# Fitting a minibinder to the strand edge of a tRNA deaminase

An exposed β-strand offers a binder a row of backbone hydrogen bonds, but pairing with it also means accommodating whatever lies alongside. On this target, tRNA(adenine(34)) deaminase from Alphaproteobacteria, the strand is flanked by acidic and basic side chains and by the start of the protein chain. A binder has to make up for the water it displaces from these polar groups.

Target sequence: MTEHQDFMRQALTLGEAADKEGDMGVGAVIVRDGKVIGRGRNRMHSRRDPLIHAETDAIADACKALDTDDLSGSTLYTTMEPCPMCAGAMMNAKIGHWVLGGRFKAVGRRYGDYSVETFLKFVDANIEVTTGILPDECQALRNRYYARR

Starting binder, a 93-residue minibinder: MRRKRDKIIAEITVKIPYSSVDSAEELRDKVEDFARELVEEPGRPDVHYEITIRQKNGELEIEIRLYGENPEDFEISEELEELMERAKRELSR

Co-folded model of the target and the binder:
Amino acid sequence: MTEHQDFMRQALTLGEAADKEGDMGVGAVIVRDGKVIGRGRNRMHSRRDPLIHAETDAIADACKALDTDDLSGSTLYTTMEPCPMCAGAMMNAKIGHWVLGGRFKAVGRRYGDYSVETFLKFVDANIEVTTGILPDECQALRNRYYARR
Amino acid sequence: MRRKRDKIIAEITVKIPYSSVDSAEELRDKVEDFARELVEEPGRPDVHYEITIRQKNGELEIEIRLYGENPEDFEISEELEELMERAKRELSR
């Protein structure tokens, strides 16, 4: 198990908690200097707030814990490809390394042809993107949400 | 309980001009297809891939790493070497 897989499993645990509450099974952790500085999970249905995705929840958690709005030098692990809202939030927080588990193409076309890669090319951003980290497990967790519908 | 760390078995790194990328989505799909093909060639279920893409100074650095538990028992076959060289050529075009 690699270091990326280790942190992604921590994100998966948060995603499992979201799934048990009837939210989308998506979790995220933010890591800086080898330490988890923020944790988040989708809370959209349980909190009745469409802005609380795993990524935005983790950013809020890290920023509150560190009393900052700047997460430079950090890596965000998310079990699912960030939507356009979350991609923007991650850029605003200055998170320069994004590690993704699952992808939107496996769950339909909610955001059309959007992908992290098309977004980053569109905004011409210097963001490092790592993929291939537990993709099947991350995708399976997310797919449970749709199976319940 | 003791935790095992997977180690790098094989690695491809390619640098291309960012200006040469017509479609970010097509590049992503092409890189993922090569990575999947590379991980299937060893025939070992413990082998997995990681892809990292970095942008710096107008270039994209594309890195595909294969990982496994016991790299000392792993031999790179001629078929895997050929796939790795093909991936480097195709990603450099």
């Amino acid at each position: 198990m690699t270091e990326h897989q280790d942190f992604m499993r921590q994100a998966l645990t948060l995603g499992e908690a979201a799934d048990k509450e009837g939210d989308m099974g998506v979790g995220a952790v933010i890591v800086r200097d080898g330490k988890v500085i923020g944790r988040g999970r989708n809370r959209m249905h349980s909190r009745r707030d469409p802005l609380i995705h795993a990524e935005t929840d983790a950013i809020a958690d890290a920023c509150k814990a560190l009393d900052t709005d700047d997460l430079s030098g950090s890596t965000l692990y998310t079990t699912m490809e960030p939507c356009p809202m979350c991609a923007g939030a991650m850029m605003n927080a200055k998170i320069g390394h994004w590690v993704l588990g699952g992808r939107f193409k496996a769950v339909g076309r909610r955001y059309g042809d959007y992908s992290v890669e098309t977004f980053l090319k569109f905004v011409d951003a210097n963001i490092e993107v790592t993929t291939g980290i537990l993709p099947d497990e991350c995708q399976a967790l997310r797919n449970r949400y749709y199976a319940r519908r | 309980m003791r935790r095992k760390r997977d180690k790098i078995i094989a690695e491809i790194t390619v640098k291309i001009p960012y200006s040469s990328v017509d479609s970010a989505e097509e590049l992503r799909d092409k890189v993922e297809d090569f990575a999947r093909e590379l991980v299937e060639e060893p025939g070992r279920p413990d082998v997995h891939y990681e892809i990292t893409i970095r942008q710096k100074n107008g270039e994209l650095e594309i890195e595909i790493r294969l990982y496994g538990e016991n790299p000392e028992d792993f031999e790179i076959s001629e078929e895997l070497e050929e796939l790795m060289e093909r991936a480097k050529r195709e990603l450099s075009r």

Every structure and binding outcome described here is a computational prediction, not a measurement.

In the starting complex, the binder's second strand pairs with target V129 and T131. Its first helix faces target R103, K105 and E117, and its amino-terminal loop meets the target's own amino terminus. Each mutant is made from the best design so far and compared with it.

## The paired strand and the charged patch

The first mutant combines E to R at position 50 with I to L at position 51, and the prediction is that binding falls sharply. Binder E50 originally hydrogen-bonds to target T2 and rests against I133, while binder I51 pairs with the backbone of target T131. The mutant yields no reliable bound arrangement. Charge reversal or the loss of a strand-favoring, β-branched residue could be responsible.

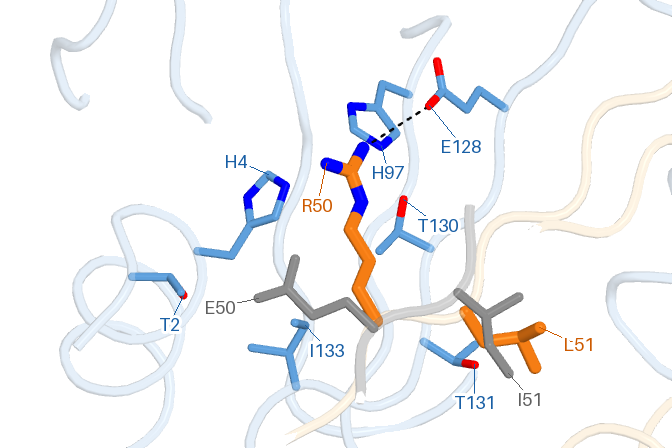
E to R at position 50 and I to L at position 51 near target T2, T131 and I133, with old side chains gray, new ones orange and target residues blue. In every panel, a dashed line is a polar contact in that particular model; the description keeps to bonds found in a majority of the models.

For E to I at position 25 with R to S at position 54, the predicted effect on binding is negligible. Binder I25 settles against target D113, which the glutamate only grazed. Binder S54 still touches target E128 but cannot form arginine's salt bridge, and the helix loses its bridges to target R103 and K105. These ion pairs may be dispensable, or the new packing may offset them. Neither substitution is kept.

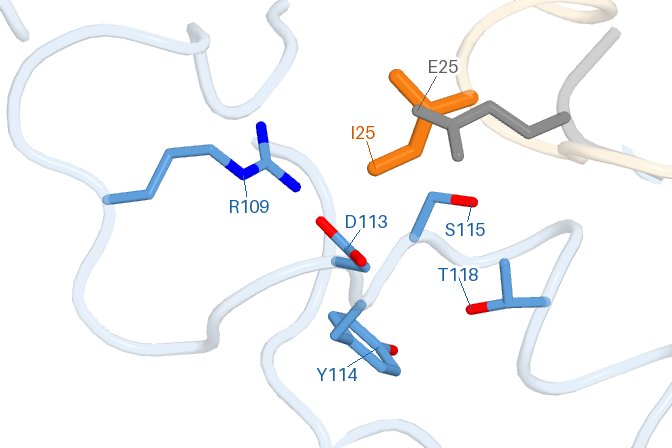
E to I at position 25, with target D113, S115 and T118.

Our model estimates that R to N at position 28 with E to Y at position 32 diminishes binding. Binder R28 lies along target R103 and E117, forming a salt bridge with the latter, whereas the shorter asparagine hardly reaches either. Binder Y32 replaces a salt bridge to target R103 with hydrogen bonds to R103 and T131. These neutral contacts apparently do not make up for what is lost.

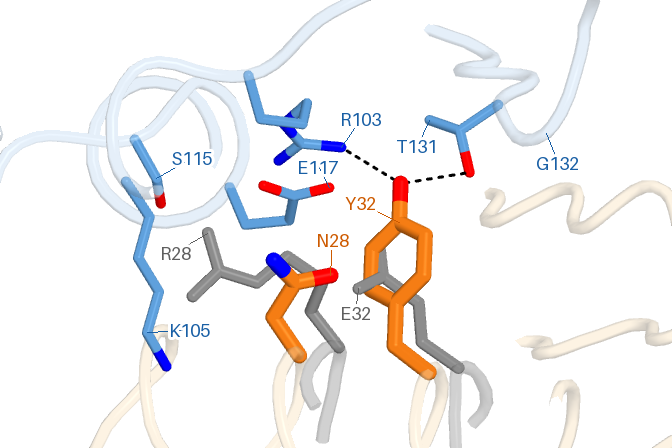
R to N at position 28 and E to Y at position 32, with target R103, K105, E117 and T131.

Under I to Y at position 53, the interface is predicted to be neither stronger nor weaker. Both residues pair with target V129 through the backbone, and the ring adds no steady contact. Isoleucine stays.

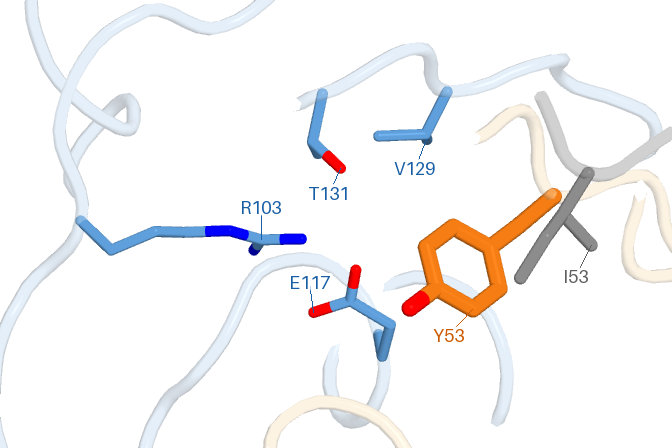
I to Y at position 53, with target R103, E117, V129 and T131.

The mutant with K to L at position 4 and I to R at position 51 is predicted to be a much weaker binder. Position 4 only brushes target M1 either way. Binder R51 keeps the pairing with target T131 and gains a salt bridge to E117, but brings its positive charge close to R103. Repulsion may contribute, although both mutants that replace I51 fare badly, so isoleucine's shape may also matter. Neither isolates that position.

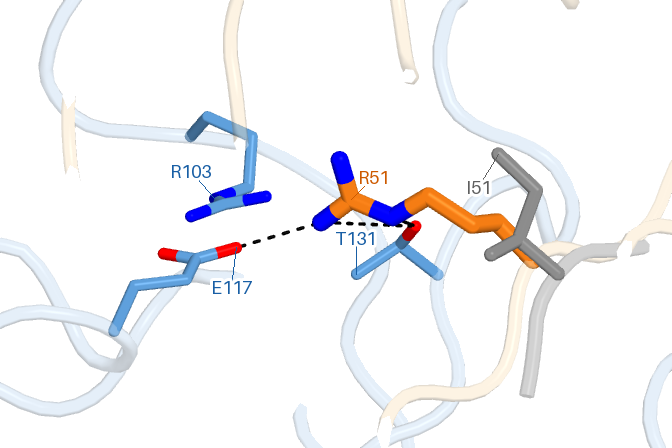
I to R at position 51, with target R103, E117 and T131.

E to K at position 32 renders the binder far less potent in the prediction. The glutamate forms a salt bridge with target R103, while the lysine mutant has no dependable docked position. A cation facing this basic patch is probably repelled.

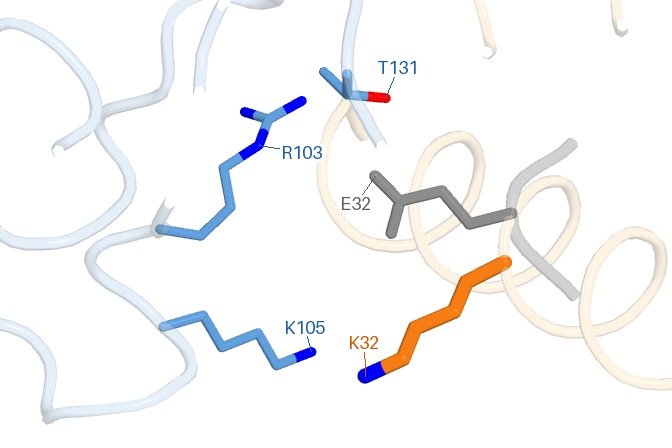
E to K at position 32, with target R103, K105 and T131.

For E to N at position 32, the computed verdict is that binding goes down. Binder N32 loses the bridge to target R103 and just skims T131, and a new bridge from binder E25 to target K105 does not rescue it. The series suggests a preference for negative charge here, with neutral residues costly and a positive one costlier. E32 remains.

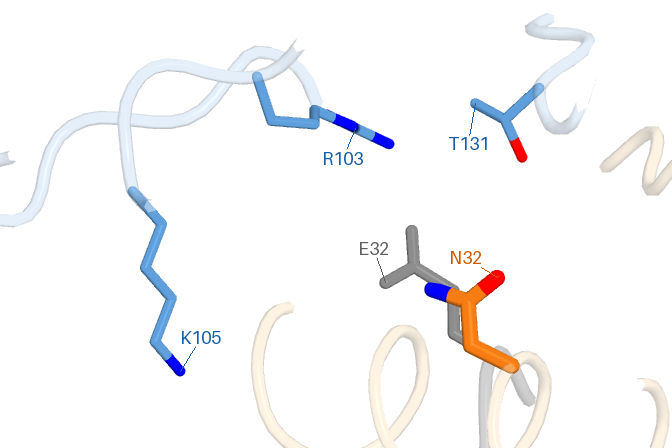
E to N at position 32, with target R103, K105 and T131.

## Around the target's amino terminus

R to Y at position 5 has a favorable predicted effect on binding. The arginine makes only glancing contact, whereas tyrosine lies against target M1, T2, E3 and D6 and hydrogen-bonds to that aspartate. A broad, rigid ring plausibly suits this surface better than a flexible chain. The gain comes even though binder E32 loses its salt bridge, so that particular pairing is not essential. This mutant becomes the best design so far.

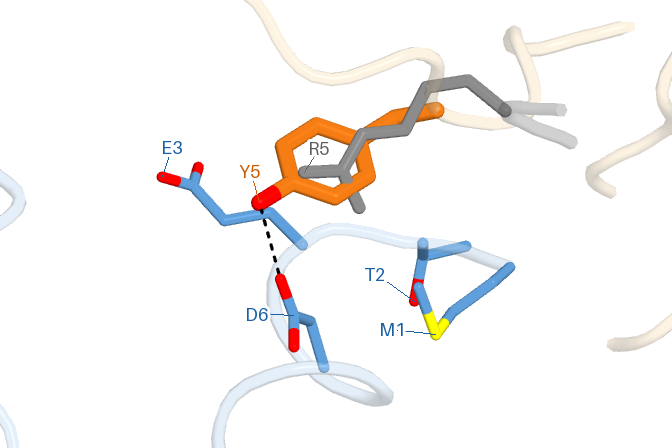
R to Y at position 5, with target M1, T2, E3 and D6.

The model estimates that D to A at position 6 with R to D at position 54 greatly reduces binding. No trustworthy complex emerges. Alanine cannot replace the side-chain hydrogen bond from binder D6 to the backbone of target M1, and binder D54 would put an acid beside target E128, where R54 forms a salt bridge. Since serine was tolerated at position 54, repulsion or the loss of D6 seems likelier than the missing bridge alone.

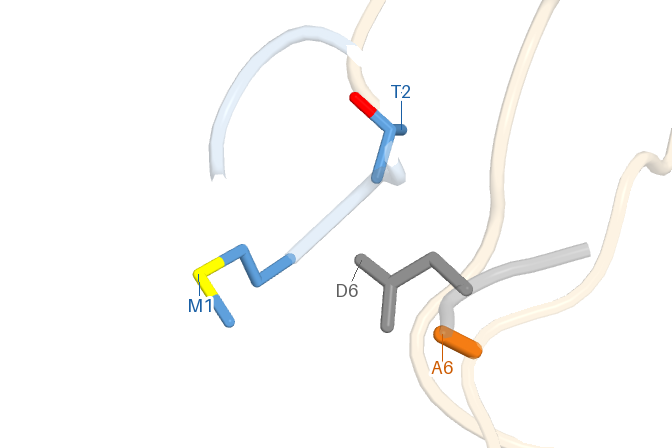
D to A at position 6, laid onto the earlier design's pose, with target M1 and T2.

With H to L at position 48, the interface is expected to become much weaker. Both side chains make only marginal contact with target Q5, so direct contacts do not explain the drop. Nearby, binder R3 loses its bridge to target D6, and binder Y5 leaves target M1 and T2. Histidine may help position this region indirectly, and it is retained.

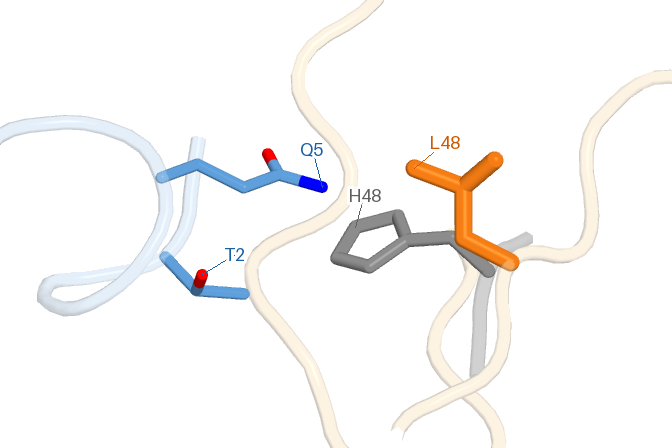
H to L at position 48, with target T2 and Q5.

## The target's helix and the adjoining strand

The mutant carrying A to P at position 24 and E to D at position 25 is a stronger predicted binder. In the best design so far, A24 touches only target E117, while proline also reaches T118 and K121. Binder D25 hydrogen-bonds to target S115, where glutamate had no steady partner, despite sitting near the like charge of E117. Proline can suit the start of a helix, and a short aspartate has little flexibility to lose on binding. Either could help, and both are carried forward.

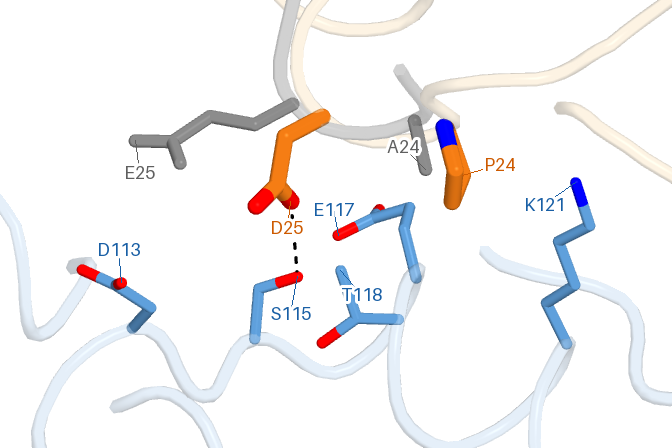
A to P at position 24 and E to D at position 25, with target S115, E117, T118 and K121.

Y to L at position 18 with E to Q at position 50 makes the binder more potent in the model. Binder L18 nestles against target K121, which tyrosine scarcely met, plausibly using the lysine's hydrocarbon stem. Binder Q50 gives up contact with target T2 and H4, keeps I133 and adds T130. Binder Q55 also gains hydrogen bonds to the backbones of target L120 and A125. The credit cannot be divided, and both substitutions join the best design so far.

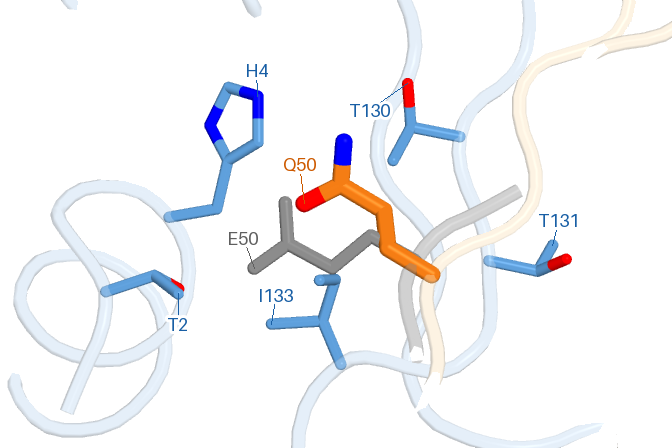
E to Q at position 50, with target T2, H4, T130 and I133.

For I to L at position 16 with I to F at position 53, the call is that predicted binding is down. Position 16 has no steady target contact before or after, and binder F53 preserves the pairing with target V129. Elsewhere, binder R28 gains contact with V129, while binder D25 loses its hydrogen bond to target S115, hinting at a shifted helix.

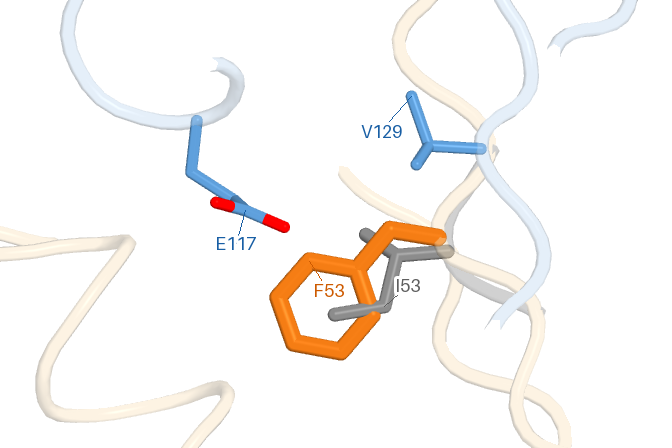
I to F at position 53, with target E117 and V129.

The computed effect of N to D at position 57 with E to P at position 78 is essentially nil. Aspartate reproduces asparagine's hydrogen bonds to target N126, and position 78, in the binder's second helix, makes no lasting target contact. Neither is adopted.

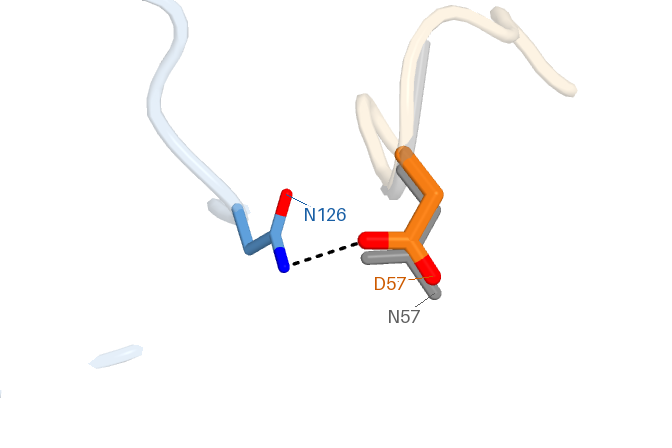
N to D at position 57, with target N126.

Our model finds that I to F at position 53, on its own, lowers binding. The ring presses against target E117 and the backbone pairing survives, but binder D25 again loses its bond to target S115. Phenylalanine alone is therefore enough for a loss. Bulk is an incomplete explanation, since tyrosine was neutral in the starting design; its hydroxyl, or the absence of D25 then, may make the difference.

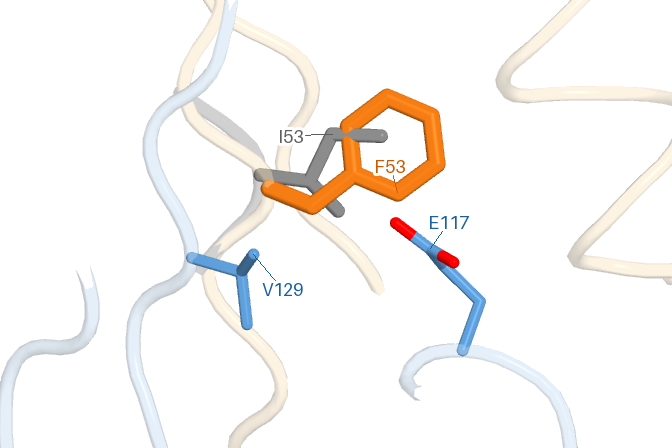
I to F at position 53 as a single substitution, with target E117 and V129.

## The two ends of the interface

Under Y to F at position 5 with K to R at position 56, predicted binding holds about steady. Binder F5 stays against target T2 and E3 but loses M1 and the hydrogen bond to D6. Either basic residue at position 56 only grazes target N126. The ring thus seems to matter more than its hydroxyl. Y5 and K56 are kept.

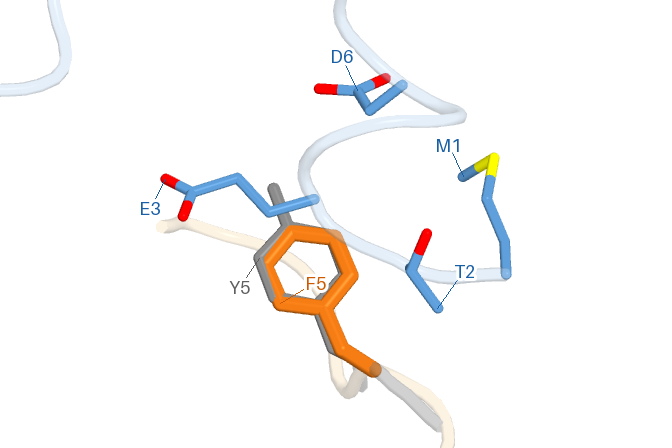
Y to F at position 5, with target M1, T2, E3 and D6.

## What the site asks of a binder

The best design overall carries R to Y at position 5, Y to L at 18, A to P at 24, E to D at 25 and E to Q at 50. It is predicted to bind far better than the starting design, with a confidently modelled interface.

Final binder: MRRKYDKIIAEITVKIPLSSVDSPDELRDKVEDFARELVEEPGRPDVHYQITIRQKNGELEIEIRLYGENPEDFEISEELEELMERAKRELSR

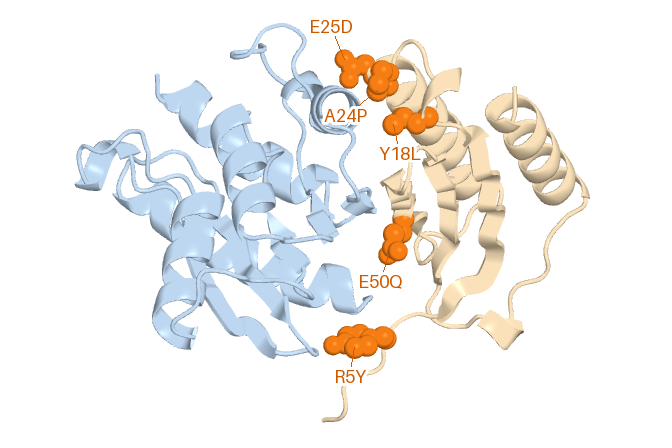
The whole final complex, with the target pale blue, the binder pale orange and side chains that differ from the start as orange spheres.

The predictions favor a strand paired with target I127, V129 and T131 through binder Q55, I53 and I51, with isoleucine retained at both 51 and 53. At the target's amino terminus, they favor an aromatic ring at binder position 5, with D6 and H48 preserved. Facing the charged patch, they favor an acid at position 32 and keeping the long, basic R28. Binder P24 with D25, and L18 with Q50, are favored as pairs, offering compact contacts around target S115 to K121 and a neutral amide beside T130 and I133.

The models argue against lysine or neutral replacements at position 32, leucine at 48 and phenylalanine at 53. Arginine at 50 or 51 and aspartate at 54 are also suspect, though each was tested only alongside another substitution.